# Designing a nanobody against a YARHG domain-containing protein

The target is a YARHG domain-containing protein from Alphaproteobacteria.

Target sequence: MTRFTSKLLVPFTLLMIAAGLWQVGGPGQARMEQRDDRRMQDLQNLAAYLICDAREAPQAHCGTQPRQTDRFTQEPFTISETQVCANFEQPERIAELFGAQVSNGCLALK

Starting nanobody, numbered sequentially along the chain: QVQLQESGGGLVQAGGSLRLSCAASGNVSRIYIMGWYRQAPGKEREFVAAIIFRTETTYADSVKGRFTISRDNAKNTVYLQMNSLKPEDTAVYYCASNGREYWGQGTQVTVSS

In silico complex, binder last:
């Protein structure tokens, strides 16, 4: 009986380690996160430009025209009077990371 | 705010061409992007082409080299020239402004084999 329990300990330990590694996520998960992080950065740049552009100081220089498209899909970001939005692959992760800045994939322009 | 009106849809044989138009009216001073999306039955609406500030155009991979977007700034109008049409291009085509903020009513494009 003890030899059977010893022979099972190593494979059980390896299965537990493998299960833990699968929970962290693989290379595909990392690429999705990197794309969404870039989307967030591009969206923040667009929001800052639009806020600057809306000011009453016409001599202000708002920097270079920012990207207005998703660099991975080529689809334009959504622009409304009050917010800009991107199509995030993992919007819940973005909401966890950026909290109140982001609502339903959108940044406020105020 | 913004009203978008599409025209130019219809029935065409595979390999043919159509030109869609979209006229914007209302508060057009805040339009930064105009573009086209399409929706086939049972599918989600998908991006086709867009034009940004008259300085940049962007296309979905499936239409590059066949479709051309252009703008007439004097009329607040964008055009989608669709060449080498395939049955897979059959859909309702929607004009949109500033990404997915405002939509036209849609125009049907049907490409027969």

All structures and effects on binding here come from computation, not experiment.

## The CDR loops along the target's Gln68–Ile79 stretch

Step 1 takes the starting nanobody as the baseline and puts lysine in place of Thr57 and arginine in place of Asn98. Thr57, in CDR2, has no lasting target contact. Asn98, in CDR3, lies against the target's Ile79, and their backbones share a hydrogen bond. Predicted affinity falls sharply. The variant has no reliable binding pose, so its contacts cannot be read, though Asn98's location makes that mutation the likelier cause.

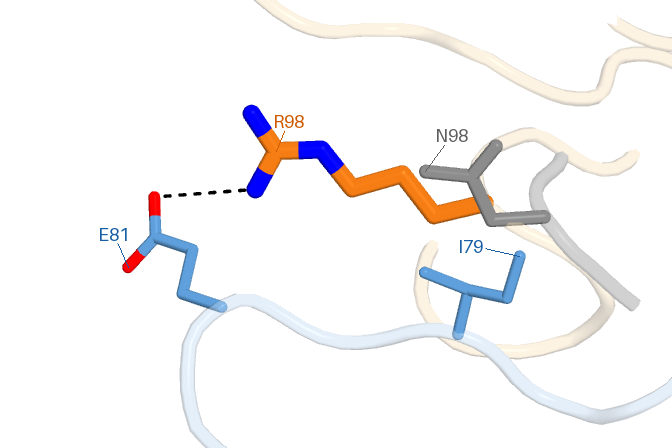
Arginine in place of Asn98 near the target's Ile79 and Glu81, with the old side chain gray, the new one orange and target residues blue. These views use one predicted model apiece and draw its polar contacts as dashes; only those that persist from model to model count as bonds in the text.

Step 2 uses aspartate in place of Asn27 and valine in place of Gly99. Asn27, in CDR1, has no regular partner on the target, while Gly99 grazes its Pro76, Phe77 and Thr78. The predicted effect is strongly negative, with no dependable pose. A branched side chain may crowd a spot that glycine fits, although the added charge could also matter.

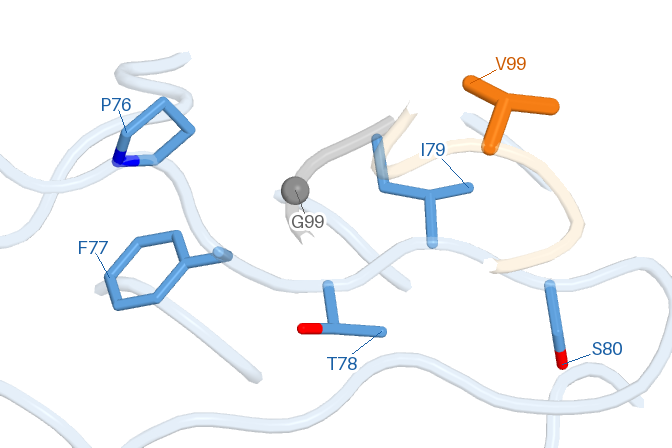
Valine in place of Gly99, overlaid on the earlier design's pose, with target residues Pro76 through Ser80.

Step 3 combines arginine in place of Asn98 with glycine in place of Arg100. Asn98 is the partner of the target's Ile79, while Arg100 forms a salt bridge with Glu75 and a backbone hydrogen bond to Thr78. The pair is predicted to destabilize the complex severely, and no convincing pose emerges. An arginine two positions earlier apparently cannot stand in for Arg100.

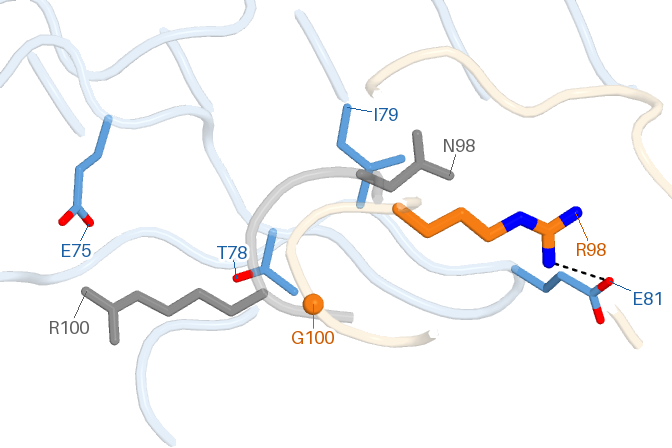
Arginine in place of Asn98 and glycine in place of Arg100, with the target's Glu75, Thr78, Ile79 and Glu81.

Step 4 tries only tryptophan in place of Asn98, the residue resting on the target's Ile79. This variant is far inferior by the score and cannot be placed with confidence. Changing this position alone is therefore enough to upset the model, perhaps because a large ring keeps the two backbones from pairing.

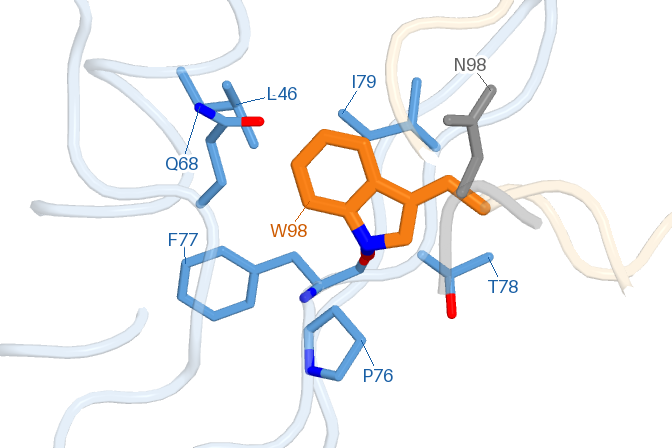
Tryptophan in place of Asn98, with the target's Leu46, Gln68 and Pro76 through Ile79.

Step 5 has tyrosine in place of Thr58 and methionine in place of Gly99. Thr58, in CDR2, contacts the target's Thr69 and Gln74 and hydrogen-bonds to the Gln74 backbone, while Gly99 skims Pro76 through Thr78. Predicted affinity falls a long way, and the pose is uncertain. Both mutations add bulk close to the target, so either could be responsible.

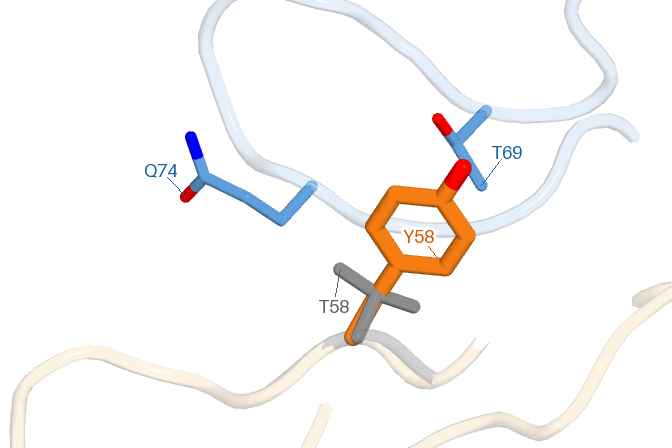
Tyrosine in place of Thr58, overlaid on the earlier design's pose, with the target's Thr69 and Gln74.

Step 6 introduces tyrosine in place of both Ile52 and Arg100. Ile52, in CDR2, leans on the target's Gln68, and Arg100 supplies the positive charge opposite Glu75. The predicted effect is heavily negative, again without a trustworthy pose. Tyrosine cannot form the salt bridge and may be too large at 52, but the two effects cannot be separated.

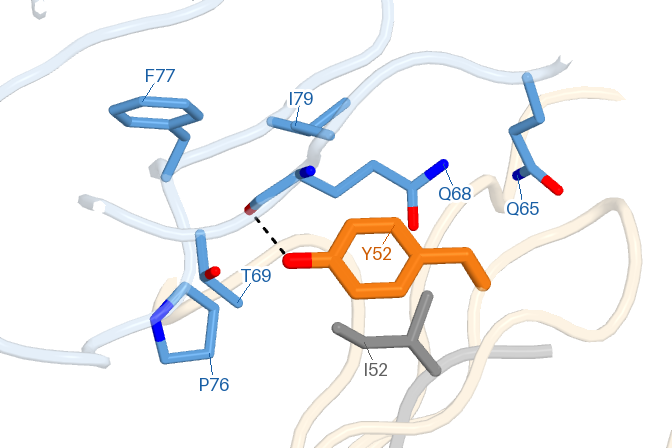
Tyrosine in place of Ile52, with the target's Gln65, Gln68, Thr69, Pro76, Phe77 and Ile79.

Step 7 brings valine in place of Ile33 and phenylalanine in place of Asn98. Ile33, in CDR1, touches the target's Gln68 and Pro76, and Asn98 sits on Ile79. The combination is much inferior by the score and has no settled pose. After the tryptophan result, the ring at 98 is the more plausible cause.

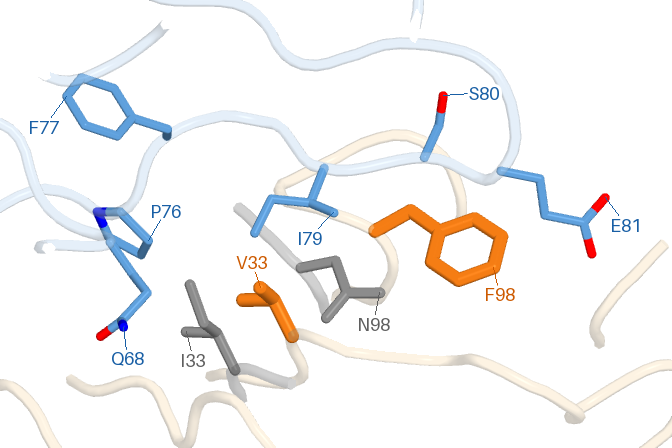
Phenylalanine in place of Asn98 and valine in place of Ile33, with the target's Gln68, Pro76, Phe77 and Ile79 through Glu81.

Step 8 sets leucine in place of Ile33 and methionine in place of Arg100, residues that meet the target at Gln68 and Pro76 and at Glu75 and Thr78, respectively. These mutations are predicted to destabilize the complex greatly, leaving the pose unresolved. Methionine offers a long, flexible chain without arginine's charge, which may be the problem, though leucine's different branching could contribute.

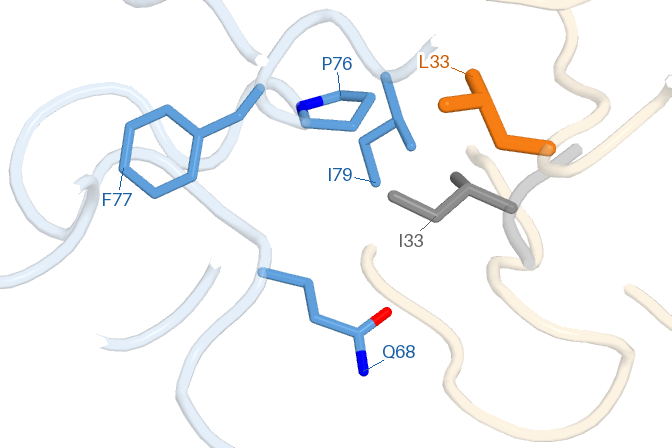
Leucine in place of Ile33, with the target's Gln68, Pro76, Phe77 and Ile79.

## CDR1 and the residues around the Glu75 salt bridge

Step 9 puts threonine in place of Val28, a CDR1 residue with no sustained target contact. Predicted affinity rises, and Thr28 joins the baseline. Threonine stays clear of the target too, so contacts do not explain the gain. A hydroxyl on a side chain of similar shape might suit the loop's conformation or its exposure to water.

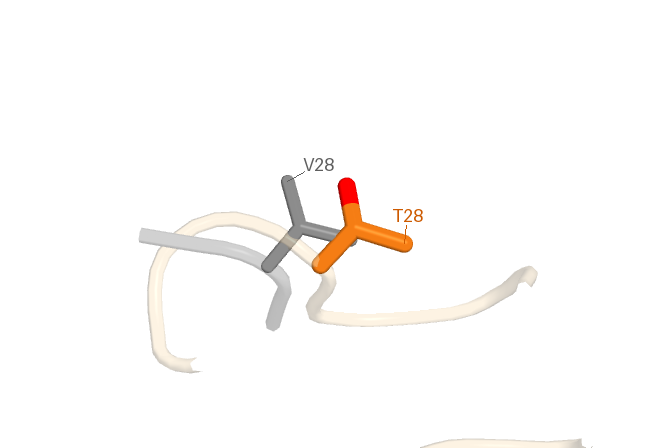
Threonine in place of Val28, with no target residue near enough to draw.

Step 10 tests leucine in place of Arg100, which pairs with the target's Glu75 and bonds to Thr78. The predicted effect is large and negative. Leu100 only brushes Thr78, with neither the salt bridge nor the hydrogen bond, while the nanobody's Phe53 gains contact with the target's Gln65 and Gln68. As a single mutation, this is good evidence that extra packing elsewhere does not replace arginine's polar interactions.

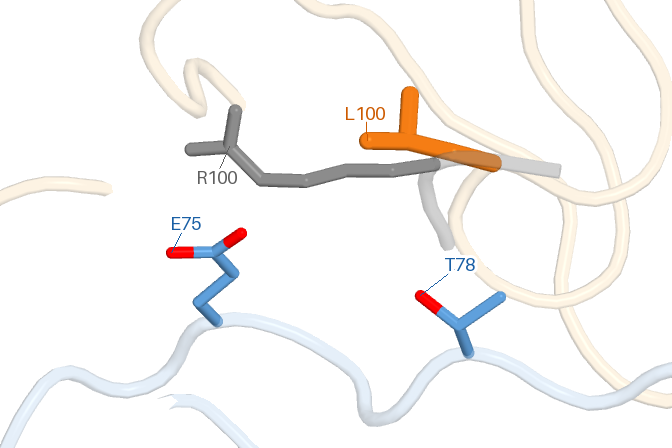
Leucine in place of Arg100, with the target's Glu75 and Thr78.

Step 11 isolates phenylalanine in place of Asn98, the neighbor of the target's Ile79. Predicted affinity falls steeply, and no credible pose is found. This mutation alone could thus account for step 7. Although Ile79 is hydrophobic, the space beside it seems unable to take an aromatic ring.

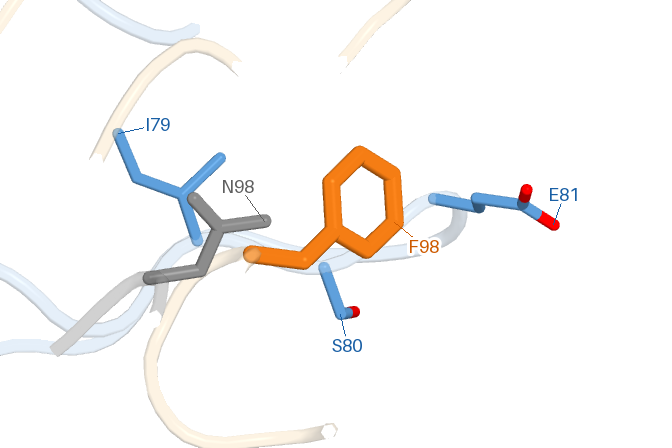
Phenylalanine in place of Asn98, with the target's Ile79, Ser80 and Glu81.

Step 12 pairs serine in place of Thr55 with alanine in place of Glu101. Thr55, in CDR2, has no consistent target contact, and Glu101, in CDR3, lies against the target's Ser80. The pair is predicted to stabilize the complex, and both mutations enter the baseline alongside Thr28. Ser55 lightly touches the target's Gln65, and Ala101 just reaches Thr78 and Ile79. Removing a negative charge near the target's Glu81 could help, but neither mutation is tested alone.

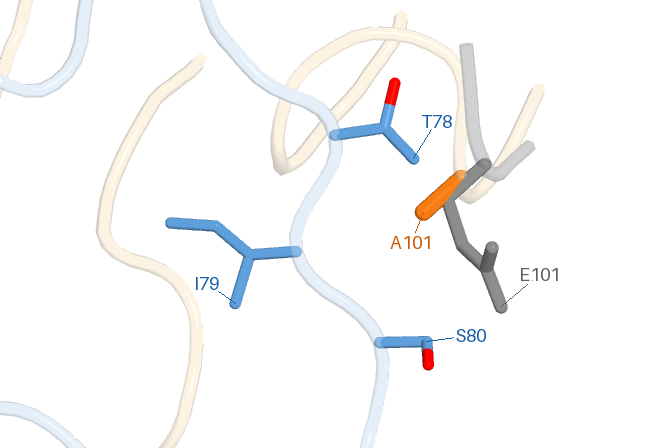
Alanine in place of Glu101, with the target's Thr78, Ile79 and Ser80.

Step 13 places methionine in place of Tyr32 and serine in place of Arg100. Tyr32, in CDR1, nestles against the target's Leu50 and Ile79 and hydrogen-bonds to Asp53 on a helix, while Arg100 holds Glu75 and Thr78. The variant is markedly inferior by the score.

Met32 reaches the target's Leu50, Gln65, Gln68 and Ile79 but makes no bond to Asp53, and Ser100 merely skims Thr78. The nanobody's Asn98 gains a hydrogen bond to the Ile79 backbone, while its Arg30 loses touch with the target's Ala54. Losing polar partners for both Asp53 and Glu75 probably outweighs the gains, though Arg100's removal might suffice.

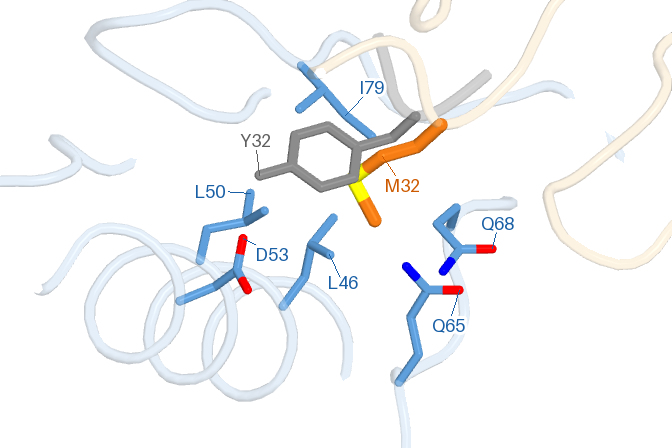
Methionine in place of Tyr32, with the target's Leu46, Leu50, Asp53, Gln65, Gln68 and Ile79.

## The Ile79 edge and the neighboring helix

Step 14 uses leucine in place of Asn98, whose backbone pairs with the target's Ile79. The mutation is predicted to destabilize the complex badly, and the binding pose becomes unreliable. Leucine is only modestly larger than asparagine, so the site may be very tight, or the amide's polarity may matter as well as its size.

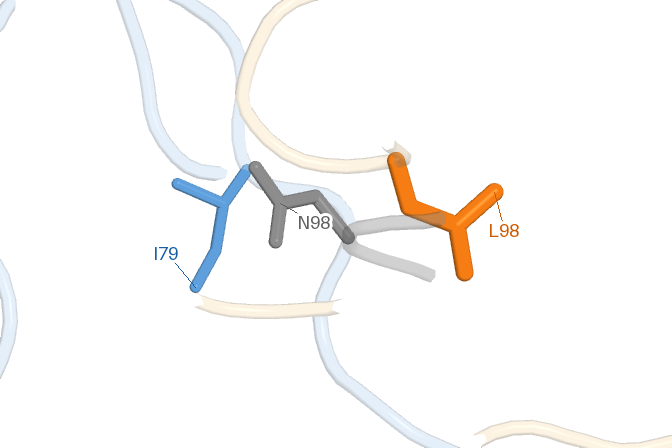
Leucine in place of Asn98, with the target's Ile79.

Step 15 has phenylalanine in place of Arg30 and histidine in place of Tyr59. In the current baseline, Arg30 of CDR1 forms a salt bridge with the target's Asp53 and rests on Ala54, while Tyr59 of CDR2 grazes Gln74. The predicted effect is negative, though milder than the earlier losses.

Phe30 leaves the helix for the target's Ile79, Ser80 and Glu81, and His59 keeps the faint Gln74 contact. The nanobody's Asn98 again gains a hydrogen bond to the Ile79 backbone. The lost salt bridge is the likeliest cost, but histidine cannot be ruled out.

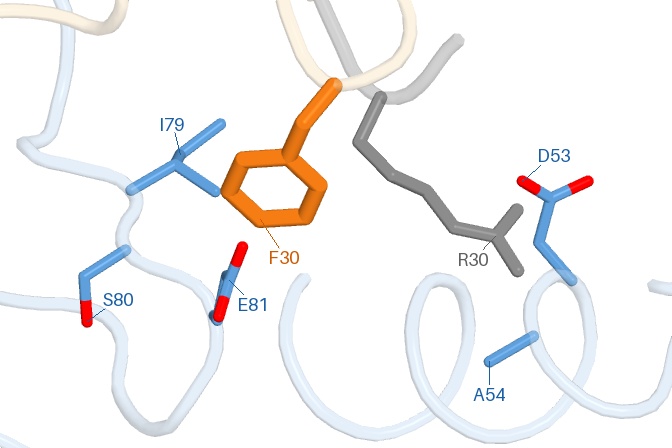
Phenylalanine in place of Arg30, with the target's Asp53, Ala54, Ile79, Ser80 and Glu81.

## The surface around Thr69 and Pro76

Step 16 tries phenylalanine in place of Ile52, which now lies against the target's Gln68 and Thr69. Predicted affinity falls substantially. Phe52 keeps both contacts and adds the target's Pro76, which the nanobody's Thr58 also reaches, while Arg30 slips off the target's Ala54. The contacts do not readily explain so large a loss. The ring may nudge the nanobody out of position, which would also fit the tyrosine variant in step 6.

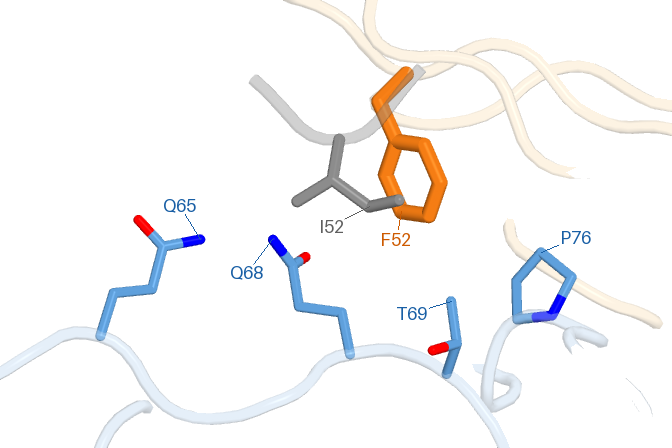
Phenylalanine in place of Ile52, with the target's Gln65, Gln68, Thr69 and Pro76.

Step 17 combines isoleucine in place of Thr58 with glycine in place of Asn98. Thr58 touches the target's Thr69 and bonds to the Gln74 backbone, and Asn98 both packs against and bonds to Ile79. By the score, the result is far inferior.

Ile58 retains Thr69 but has no hydroxyl for the hydrogen bond, whereas Gly98 keeps the backbone bond and loses the packing. The nanobody's Ala101 gains the target's Ser80, but Tyr32 leaves Ile79, and Ala50 leaves Pro76. Its framework residue Tyr37 also loses a hydrogen bond to Glu75. The interface seems to loosen broadly, and either mutation could be behind it.

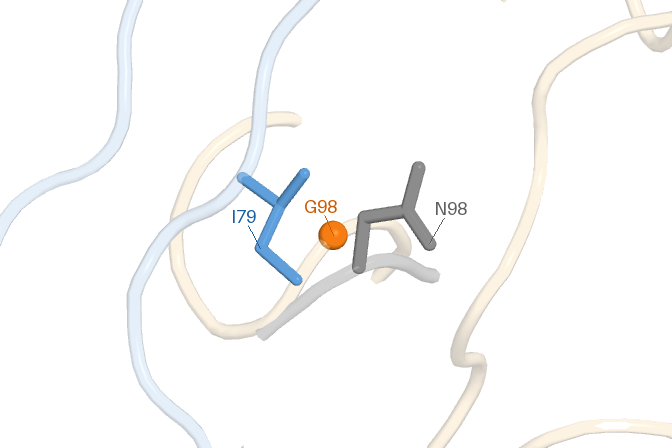
Glycine in place of Asn98, with the target's Ile79.

Step 18 tests valine in place of Ile33, which in this baseline sits on the target's Pro76. Predicted affinity is essentially unchanged, and the baseline keeps isoleucine. Valine maintains the Pro76 contact, suggesting that isoleucine's extra carbon adds little and that position 98 drove the loss in step 7.

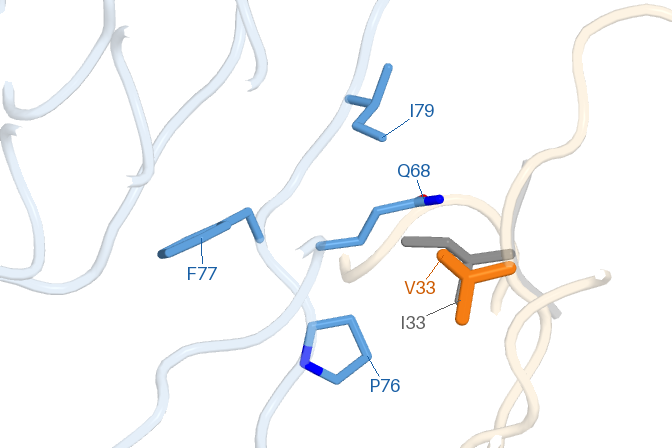
Valine in place of Ile33, with the target's Gln68, Pro76, Phe77 and Ile79.

## The whole interface

The best design is the baseline from step 12, with threonine in place of Val28, serine in place of Thr55 and alanine in place of Glu101. It is far superior to the start by the score, and its interface is modelled with confidence.

Final sequence: QVQLQESGGGLVQAGGSLRLSCAASGNTSRIYIMGWYRQAPGKEREFVAAIIFRSETTYADSVKGRFTISRDNAKNTVYLQMNSLKPEDTAVYYCASNGRAYWGQGTQVTVSS

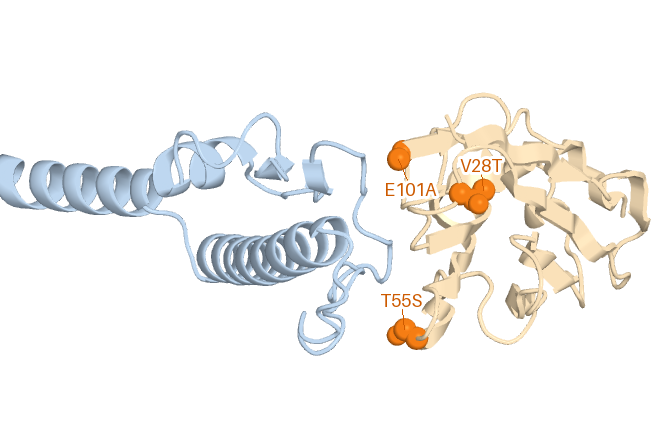
The whole final complex, with the target pale blue, the nanobody pale orange and side chains that differ from the start as orange spheres.

The predictions favor a binder that meets this target's acidic residues with polar partners. Arg100 pairs with the target's Glu75, supported by Tyr37, and every variant lacking that arginine fares far worse. Arg30 and Tyr32 serve the target's Asp53, although their importance is inferred only from paired mutations.

Along the target's loop, the models favor compact side chains. Asn98 fits against Ile79 with the backbones bonded, and Thr58 offers a hydroxyl to the Gln74 backbone. Position 52 suits isoleucine, position 33 accepts isoleucine or valine, and glycine remains the cautious choice at 99. The nanobody's Phe47 and Ala50 help cover the target's Pro76, and Phe53 makes a backbone hydrogen bond to Gln65, but none of these is varied.

The predictions argue against aromatic or large aliphatic residues at 98, rings at 52, and giving up a salt bridge for more packing. The predicted gains come from small or polar side chains at the margins, at position 28 and at 55 and 101 together, with the central contacts left intact.